Q: The target is the PRC barrel domain of ribosome maturation factor RimM from Clostridium novyi: EDCYYEADIVGCTVYDENEKQLGNIDEIIHTGSNDVYWIKGPNELLIPAIKSVIVDIDVNNKKIIIKPLEVW

The starting design is an 82-residue minibinder: SRMALFKALKLAVLAFDIADVIANGNRFEENDRELKRHYESSSSVDELFDKIKGLIEESRKFFSPDVIEVLEAFYEKMKKKV

A model of the two together, with the target as the first chain:
Amino acid sequence: EDCYYEADIVGCTVYDENEKQLGNIDEIIHTGSNDVYWIKGPNELLIPAIKSVIVDIDVNNKKIIIKPLEVW
Amino acid sequence: SRMALFKALKLAVLAFDIADVIANGNRFEENDRELKRHYESSSSVDELFDKIKGLIEESRKFFSPDVIEVLEAFYEKMKKKV
Repeated sequence: EDCYYEADIVGCTVYDENEKQLGNIDEIIHTGSNDVYWIKGPNELLIPAIKSVIVDIDVNNKKIIIKPLEVW
Repeated sequence: SRMALFKALKLAVLAFDIADVIANGNRFEENDRELKRHYESSSSVDELFDKIKGLIEESRKFFSPDVIEVLEAFYEKMKKKV
């Protein structure tokens, strides 16, 4: 399982697979078993950091791609 | 205020949607409808938070402890943001 520092994730711009820009990671909610990304943008959004939702994380370009909201 | 109540509703819906995704792989609207009912019946943010806390406790029958941890962490953060 991939492991990322919080500083690598906070500030990333989030897109879905259709290239729709959803916002930026403002905060990570850490639990023992799960991380949830809190996104600020036109609407507030939470995404779970799990493979069924996260398509790709590119820390070098500060870019995260997720599945479109309607599929999860 | 009604704005604070509405923000609490929106955040709670997001949290329970995430719990459903983690546990079941998809969102379900049953908790959304119950949360909306609690919002509509609440006259203060504290009253709504008490009802949300109750819903989390009821959810222990259905969700694993790790999913409940997500709901509890979010509940505490939500209280600070509203």

How does it sit on the target?

A: Mainly through helices 1 and 4. On helix 1, binder Leu11, Leu14 and Ile18 cover a largely hydrophobic patch that includes target Val36, Trp38, Leu46 and Pro48. On helix 4, binder Phe74 joins that patch, while Lys77 and Lys81 form salt bridges with target Glu27. From helix 2, binder Arg27 reaches target Trp72. All structures and binding outcomes here are computed predictions, with no measurements behind them.

Q: Binder Asp17, on helix 1, has no steady target contact. What happens to binding if we swap aspartate 17 to arginine?

A: Predicted binding gets weaker, so the starting design stays. The arginine reaches target Val71, but binder Val21 leaves target Trp72, binder Arg27 loses its hydrogen bond there, and binder Leu14 leaves target Glu44. Those losses may outweigh the gain.

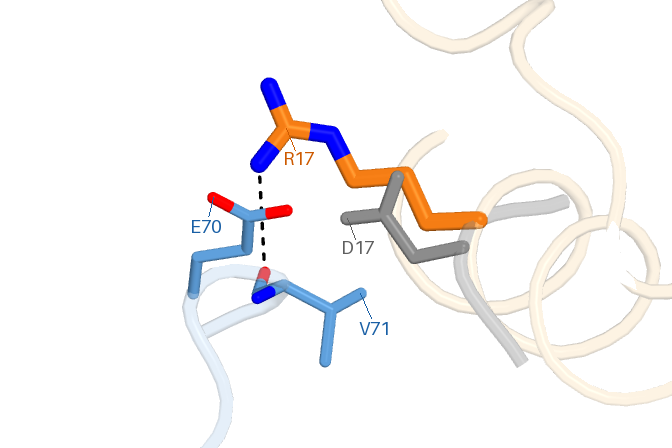
Aspartate 17 to arginine near target Glu70 and Val71, with the old side chain gray, the new one orange and target residues blue. Only one of the repeated predictions is pictured each time, with dashes for its possible hydrogen bonds; only those that persist from model to model count as bonds in the text.

Q: Consider lysine 81 to arginine, on helix 4. The lysine pairs with target Glu27, rests on Trp38 and lies near the like-charged Lys40. Does the swap raise, lower or preserve binding?

A: It roughly preserves predicted binding and is not kept. The arginine forms salt bridges with target Asp26, Glu27 and Glu44, yet these bring no clear benefit, perhaps because water competes for the charges.

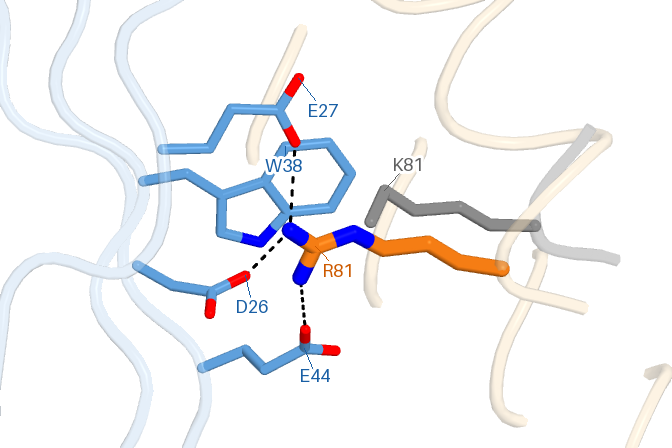
Lysine 81 to arginine, with target Asp26, Glu27, Trp38 and Glu44.

Q: Binder Leu14, on helix 1, lies against target Glu44 and Leu46. If we swapped leucine 14 to glutamine, would binding get stronger?

A: Yes, it is predicted to, and this becomes the best design so far. The glutamine hydrogen-bonds to the backbone of target Glu44 and Leu46 while touching Leu45 and Leu46. Its amide probably satisfies exposed backbone groups along that strand, which leucine cannot do. Binder Lys7 also gains a salt bridge with target Glu44.

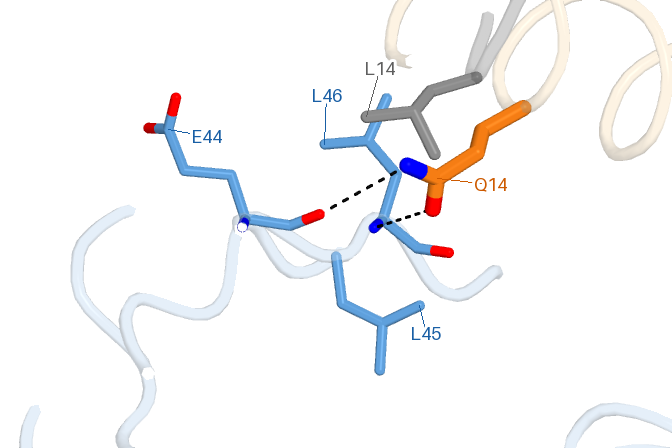
Leucine 14 to glutamine, with target Glu44, Leu45 and Leu46.

Q: Would a variant changing that salt-bridging lysine 7 to arginine, on helix 1, outcompete the best design so far?

A: Yes, the prediction is that it would, so Arg7 is carried forward with Gln14. The bridge to target Glu44 remains, although the arginine sits near target Lys40. Binder Leu11 gains contact with target Glu44, and binder Phe74 with target Ile29. The broader charged group may hold the glutamate in a way that helps nearby packing.

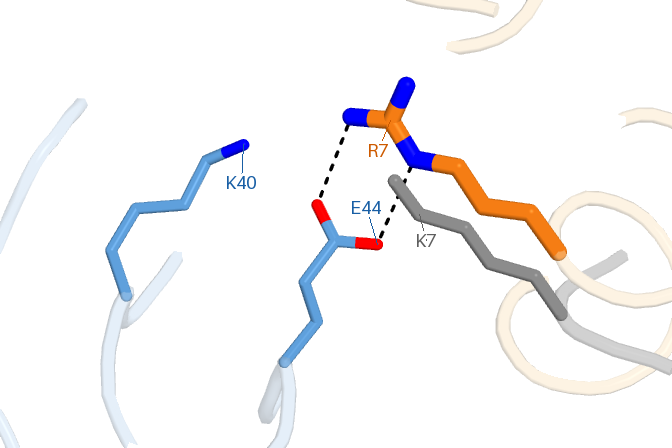
Lysine 7 to arginine, with target Lys40 and Glu44.

Q: Binder Arg27 now hydrogen-bonds to the backbone of target Leu69 and Trp72 and leans on that tryptophan. What happens with arginine 27 to phenylalanine?

A: Modelled binding weakens, and the swap is dropped. The ring touches target Val71, while binder Val21 shifts from target Trp72 to Leu69. Phenylalanine cannot replace the hydrogen bonds to this loop, which is the likely cost.

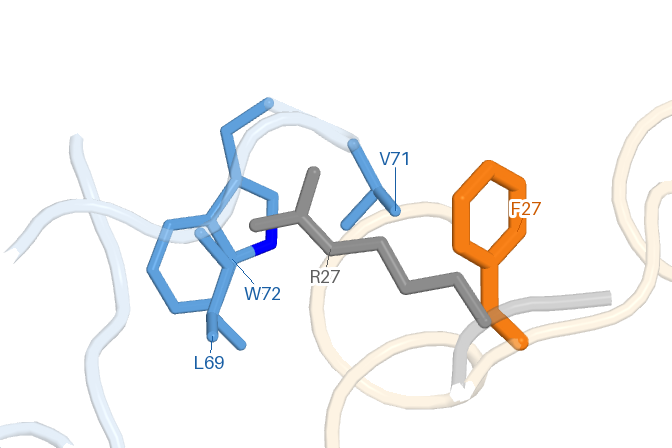
Arginine 27 to phenylalanine, with target Leu69, Val71 and Trp72.

Q: Consider lysine 77 to glycine. This helix 4 lysine lies against target Trp38 and Glu27, forming a salt bridge with the latter. Does binding rise, fall or hold?

A: It falls sharply in the prediction, so the lysine stays. Glycine only grazes target Trp38, and binder Phe74 loses target Ile29. Removing the side chain probably leaves a gap, and glycine may also loosen the helix.

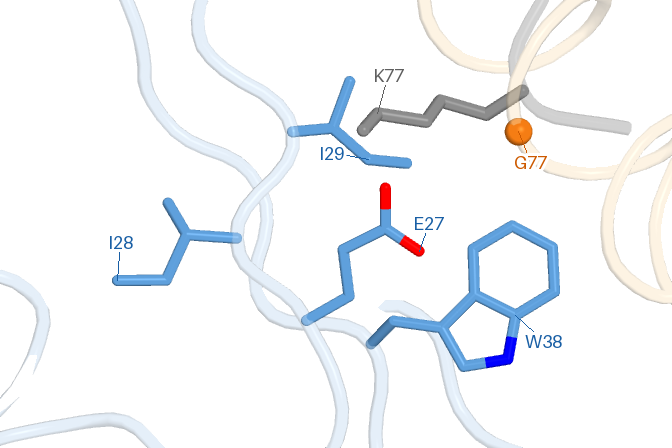
Lysine 77 to glycine, with target Glu27, Ile29 and Trp38.

Q: On helix 1, binder Ala15 just brushes target Leu46, while binder Ile18 nestles among target Val36, Leu46, Ile47 and Pro48. With alanine 15 to tyrosine and isoleucine 18 to arginine, would binding strengthen?

A: No, it is expected to weaken greatly, and neither is kept. No reliable bound arrangement emerges. A bulky ring in a tight space or a charge in a hydrophobic patch could be responsible, but their effects cannot be separated.

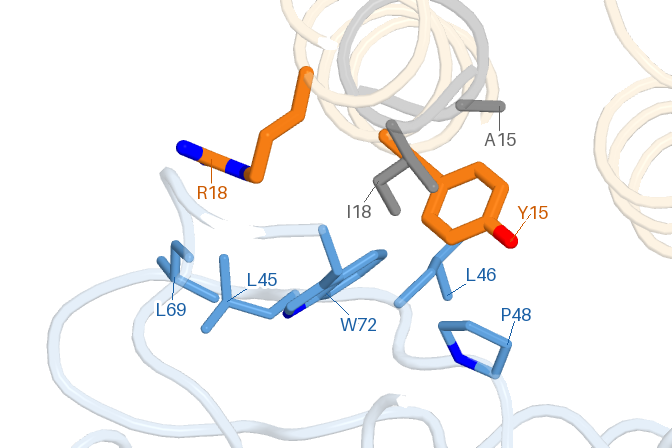
Alanine 15 to tyrosine and isoleucine 18 to arginine, with the old binder overlaid on the new pose near target Leu45, Leu46, Pro48, Leu69 and Trp72.

Q: Binder Phe74 contacts target Ile29, Trp38 and Leu46. Would the phenylalanine 74 to arginine variant beat the best design so far?

A: No, it is predicted to lose by a wide margin and is set aside. The binder cannot be placed with confidence. Plausibly, these nonpolar neighbours suit an aromatic ring and offer little to compensate a buried charge.

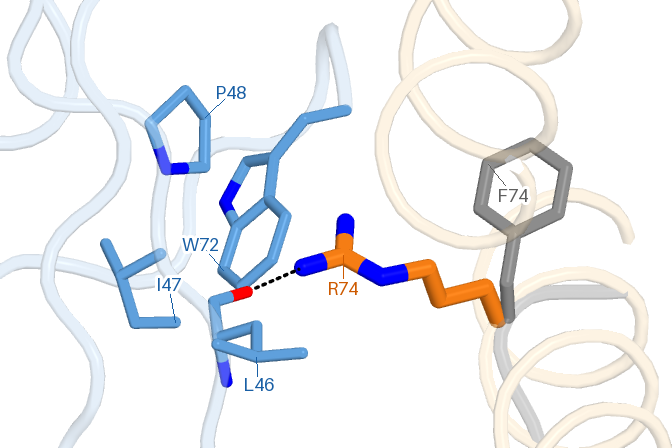
Phenylalanine 74 to arginine, with the old binder overlaid on the new pose near target Leu46, Ile47, Pro48 and Trp72.

Q: Back at binder Lys77, beside target Glu27 and Trp38, what happens if we go with lysine 77 to arginine?

A: Very little; computed binding is roughly unchanged, so lysine remains. Arginine keeps the salt bridge and packing and adds target Ile29, while binder Phe74 loses target Trp38. The two long side chains seem to do much the same job.

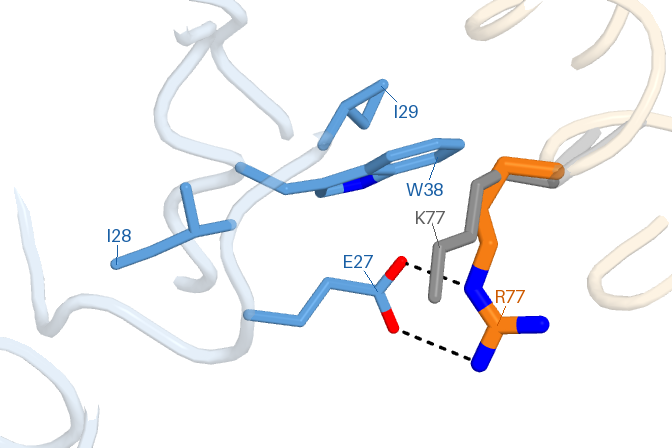
Lysine 77 to arginine, with target Glu27, Ile29 and Trp38.

Q: Consider aspartate 66 to tyrosine, on helix 4, where the aspartate only skims target Ser33 and Asn34. Does that raise, lower or preserve binding?

A: It lowers predicted binding a great deal and is not adopted. The tyrosine meets target Ser33, with a backbone hydrogen bond, but binder Val70 moves from target Asn34 to Thr31, and binder Arg27 loses its hydrogen bonds to target Leu69 and Trp72. Extra bulk against one loop may tilt the binder away from another.

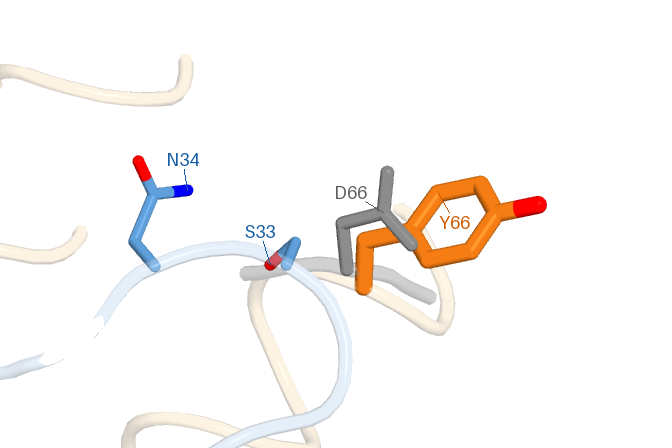
Aspartate 66 to tyrosine, with target Ser33 and Asn34.

Q: Binder Ile22, on helix 1, touches target Asn34, and binder Arg27 holds the backbone of target Leu69 and Trp72. If the binder carried isoleucine 22 to histidine and arginine 27 to tyrosine, would it bind more tightly?

A: No, modelled binding is far weaker, and both are discarded. The placement is too uncertain to read contacts from. Losing the arginine's hydrogen bonds would fit the phenylalanine result, but the histidine may contribute too.

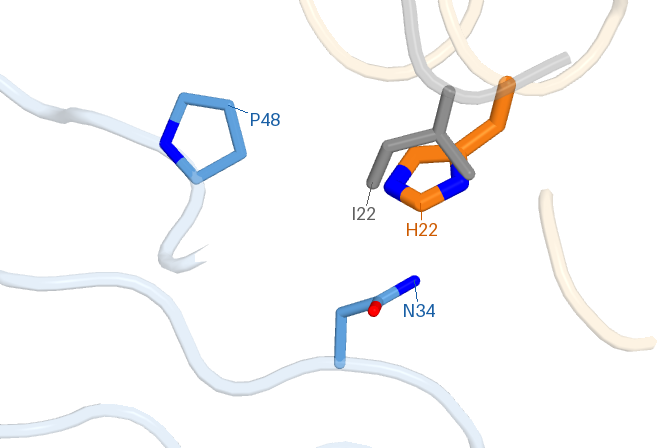
Isoleucine 22 to histidine, with target Asn34 and Pro48.

Q: Binder Leu11 sits against target Trp38, Glu44 and Leu46. Would the leucine 11 to lysine variant outcompete the best design so far?

A: No, it is expected to fall far behind, so leucine stays. The lysine still touches target Trp38 and forms a salt bridge with Glu44, but it leaves Leu46, and binder Arg7 loses its own bridge. It apparently gives up hydrophobic packing merely to take over a neighbour's partner.

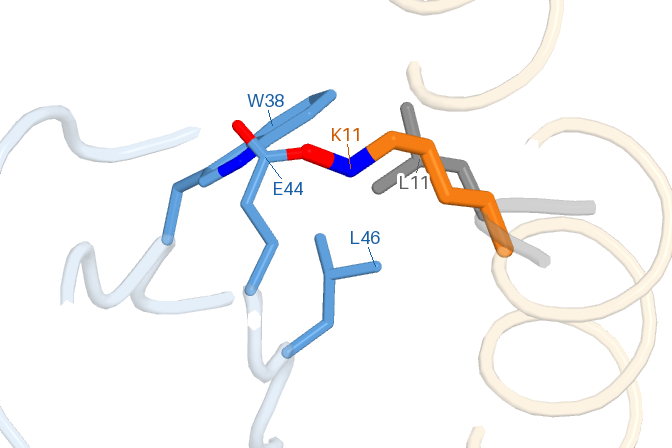
Leucine 11 to lysine, with target Trp38, Glu44 and Leu46.

Q: What happens if we combine leucine 11 to tryptophan, at that same patch, with arginine 27 to isoleucine, where the arginine holds target Leu69 and Trp72?

A: Predicted binding gets much weaker, and neither goes forward. The tryptophan touches target Trp38 and hydrogen-bonds to Glu44 but misses Leu46, while binder Gln14 loses target Leu45. The isoleucine touches target Leu69 without the hydrogen bonds. Crowding at the strand, a looser loop or both could explain it.

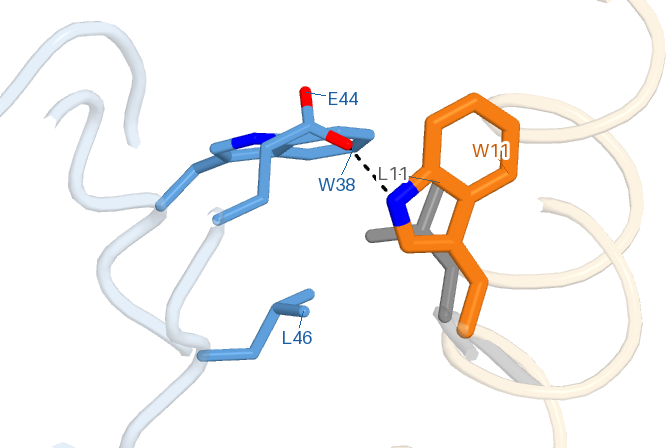
Leucine 11 to tryptophan, with target Trp38, Glu44 and Leu46.

Q: Consider lysine 77 to glutamine, which removes the binder's charge beside target Glu27 and Trp38. Does binding rise, fall or hold?

A: It holds about level in the prediction, and lysine is retained. Glutamine hydrogen-bonds to target Glu27 and lies against Ile29 and Trp38, although binder Phe74 loses those last two. Taken with glycine and arginine, this suggests that reach and a polar tip matter more here than positive charge.

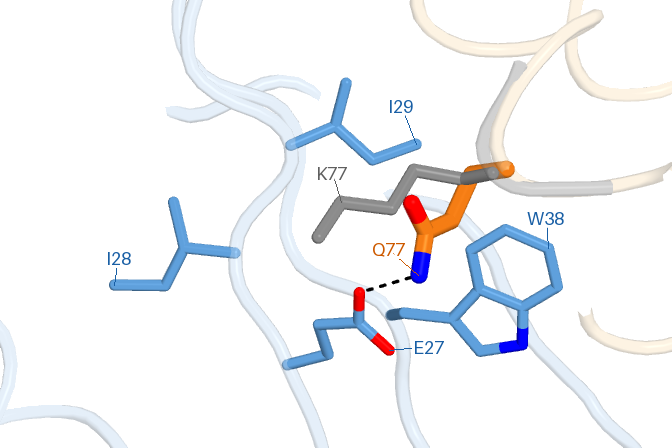
Lysine 77 to glutamine, with target Glu27, Ile29 and Trp38.

Q: Binder Leu11 and Lys77 both touch target Trp38, with the lysine also paired to Glu27. Would leucine 11 to lysine plus lysine 77 to aspartate strengthen binding?

A: No, computed binding drops steeply, and the pair is left behind. There is no dependable pose. The position 11 swap is already costly alone, so aspartate's share is unknown, though it might repel target Glu27.

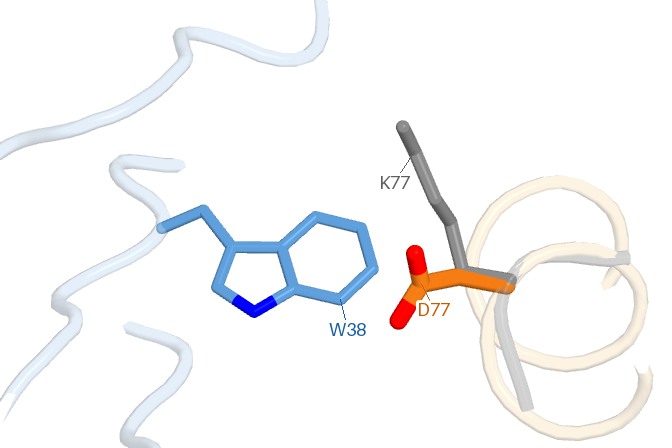
Lysine 77 to aspartate, with the old binder overlaid on the new pose near target Trp38.

Q: Neither binder Asp17 on helix 1 nor Asp32 on helix 2 has a lasting target contact. Would a variant with aspartate 17 to arginine and aspartate 32 to lysine outcompete the best design so far?

A: Yes, it is predicted to, and both are kept. The arginine touches target Leu69 and Val71 and hydrogen-bonds to the Glu70 backbone. The lysine hydrogen-bonds to the backbone of target Val71 and rests on Trp72. Binder Val13, Gln14 and Val21 make new contacts with this loop, while binder Arg27 loses its hydrogen bonds.

The new grip seems to replace the old one, and added positive charge may suit this acidic target. Arg17 alone fares worse in the starting design, but that lacks Arg7 and Gln14, and Lys32 is never tried alone, so neither swap can take sole credit.

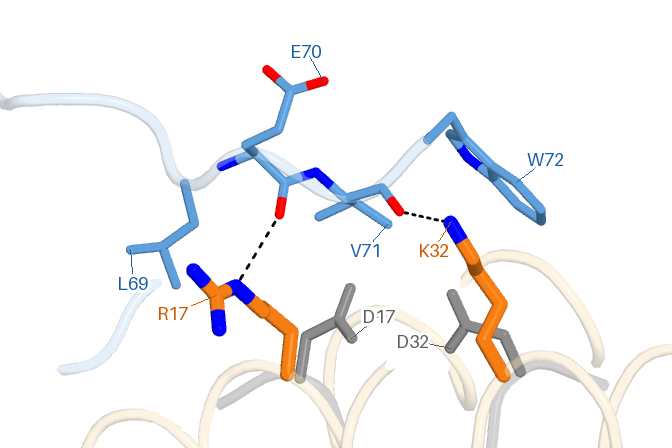
Aspartate 17 to arginine and aspartate 32 to lysine, with target Leu69, Glu70, Val71 and Trp72.

Q: Which design is best overall?

A: The one carrying Arg7, Gln14, Arg17 and Lys32, which has a confidently modelled interface and is predicted to bind far better than the start: SRMALFRALKLAVQAFRIADVIANGNRFEENKRELKRHYESSSSVDELFDKIKGLIEESRKFFSPDVIEVLEAFYEKMKKKV

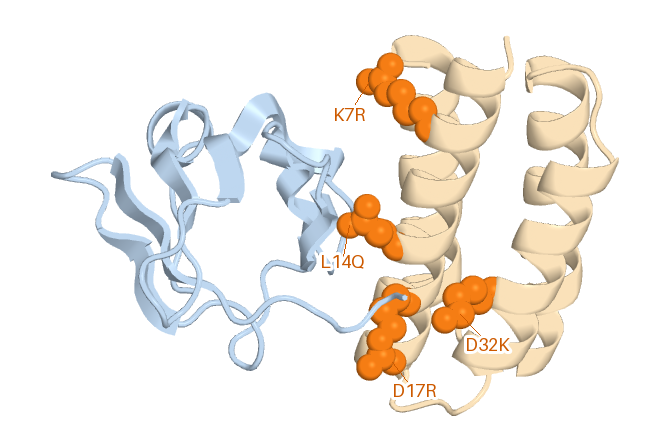
The whole final complex, with the target pale blue, the binder pale orange and side chains that differ from the start as orange spheres.

Q: What does this target want from a binder?

A: The predictions favor a hydrophobic centre, with binder Leu11, Ile18 and Phe74 around target Leu46. Beside it, they favor glutamine at binder position 14 to hydrogen-bond with the target's backbone, and arginine at 7 to pair with target Glu44. Binder position 77 suits a long, polar-tipped side chain reaching target Glu27 and Trp38, while 81 accepts lysine or arginine. The target loop from Leu69 to Trp72 appears to want hydrogen-bond donors for its backbone, supplied by binder Arg27 or, in the best design, by Arg17 and Lys32 together.

They disfavor charge in the hydrophobic centre, glycine at binder position 77, a bulky ring at 66, and giving up the loop's hydrogen bonds without a replacement.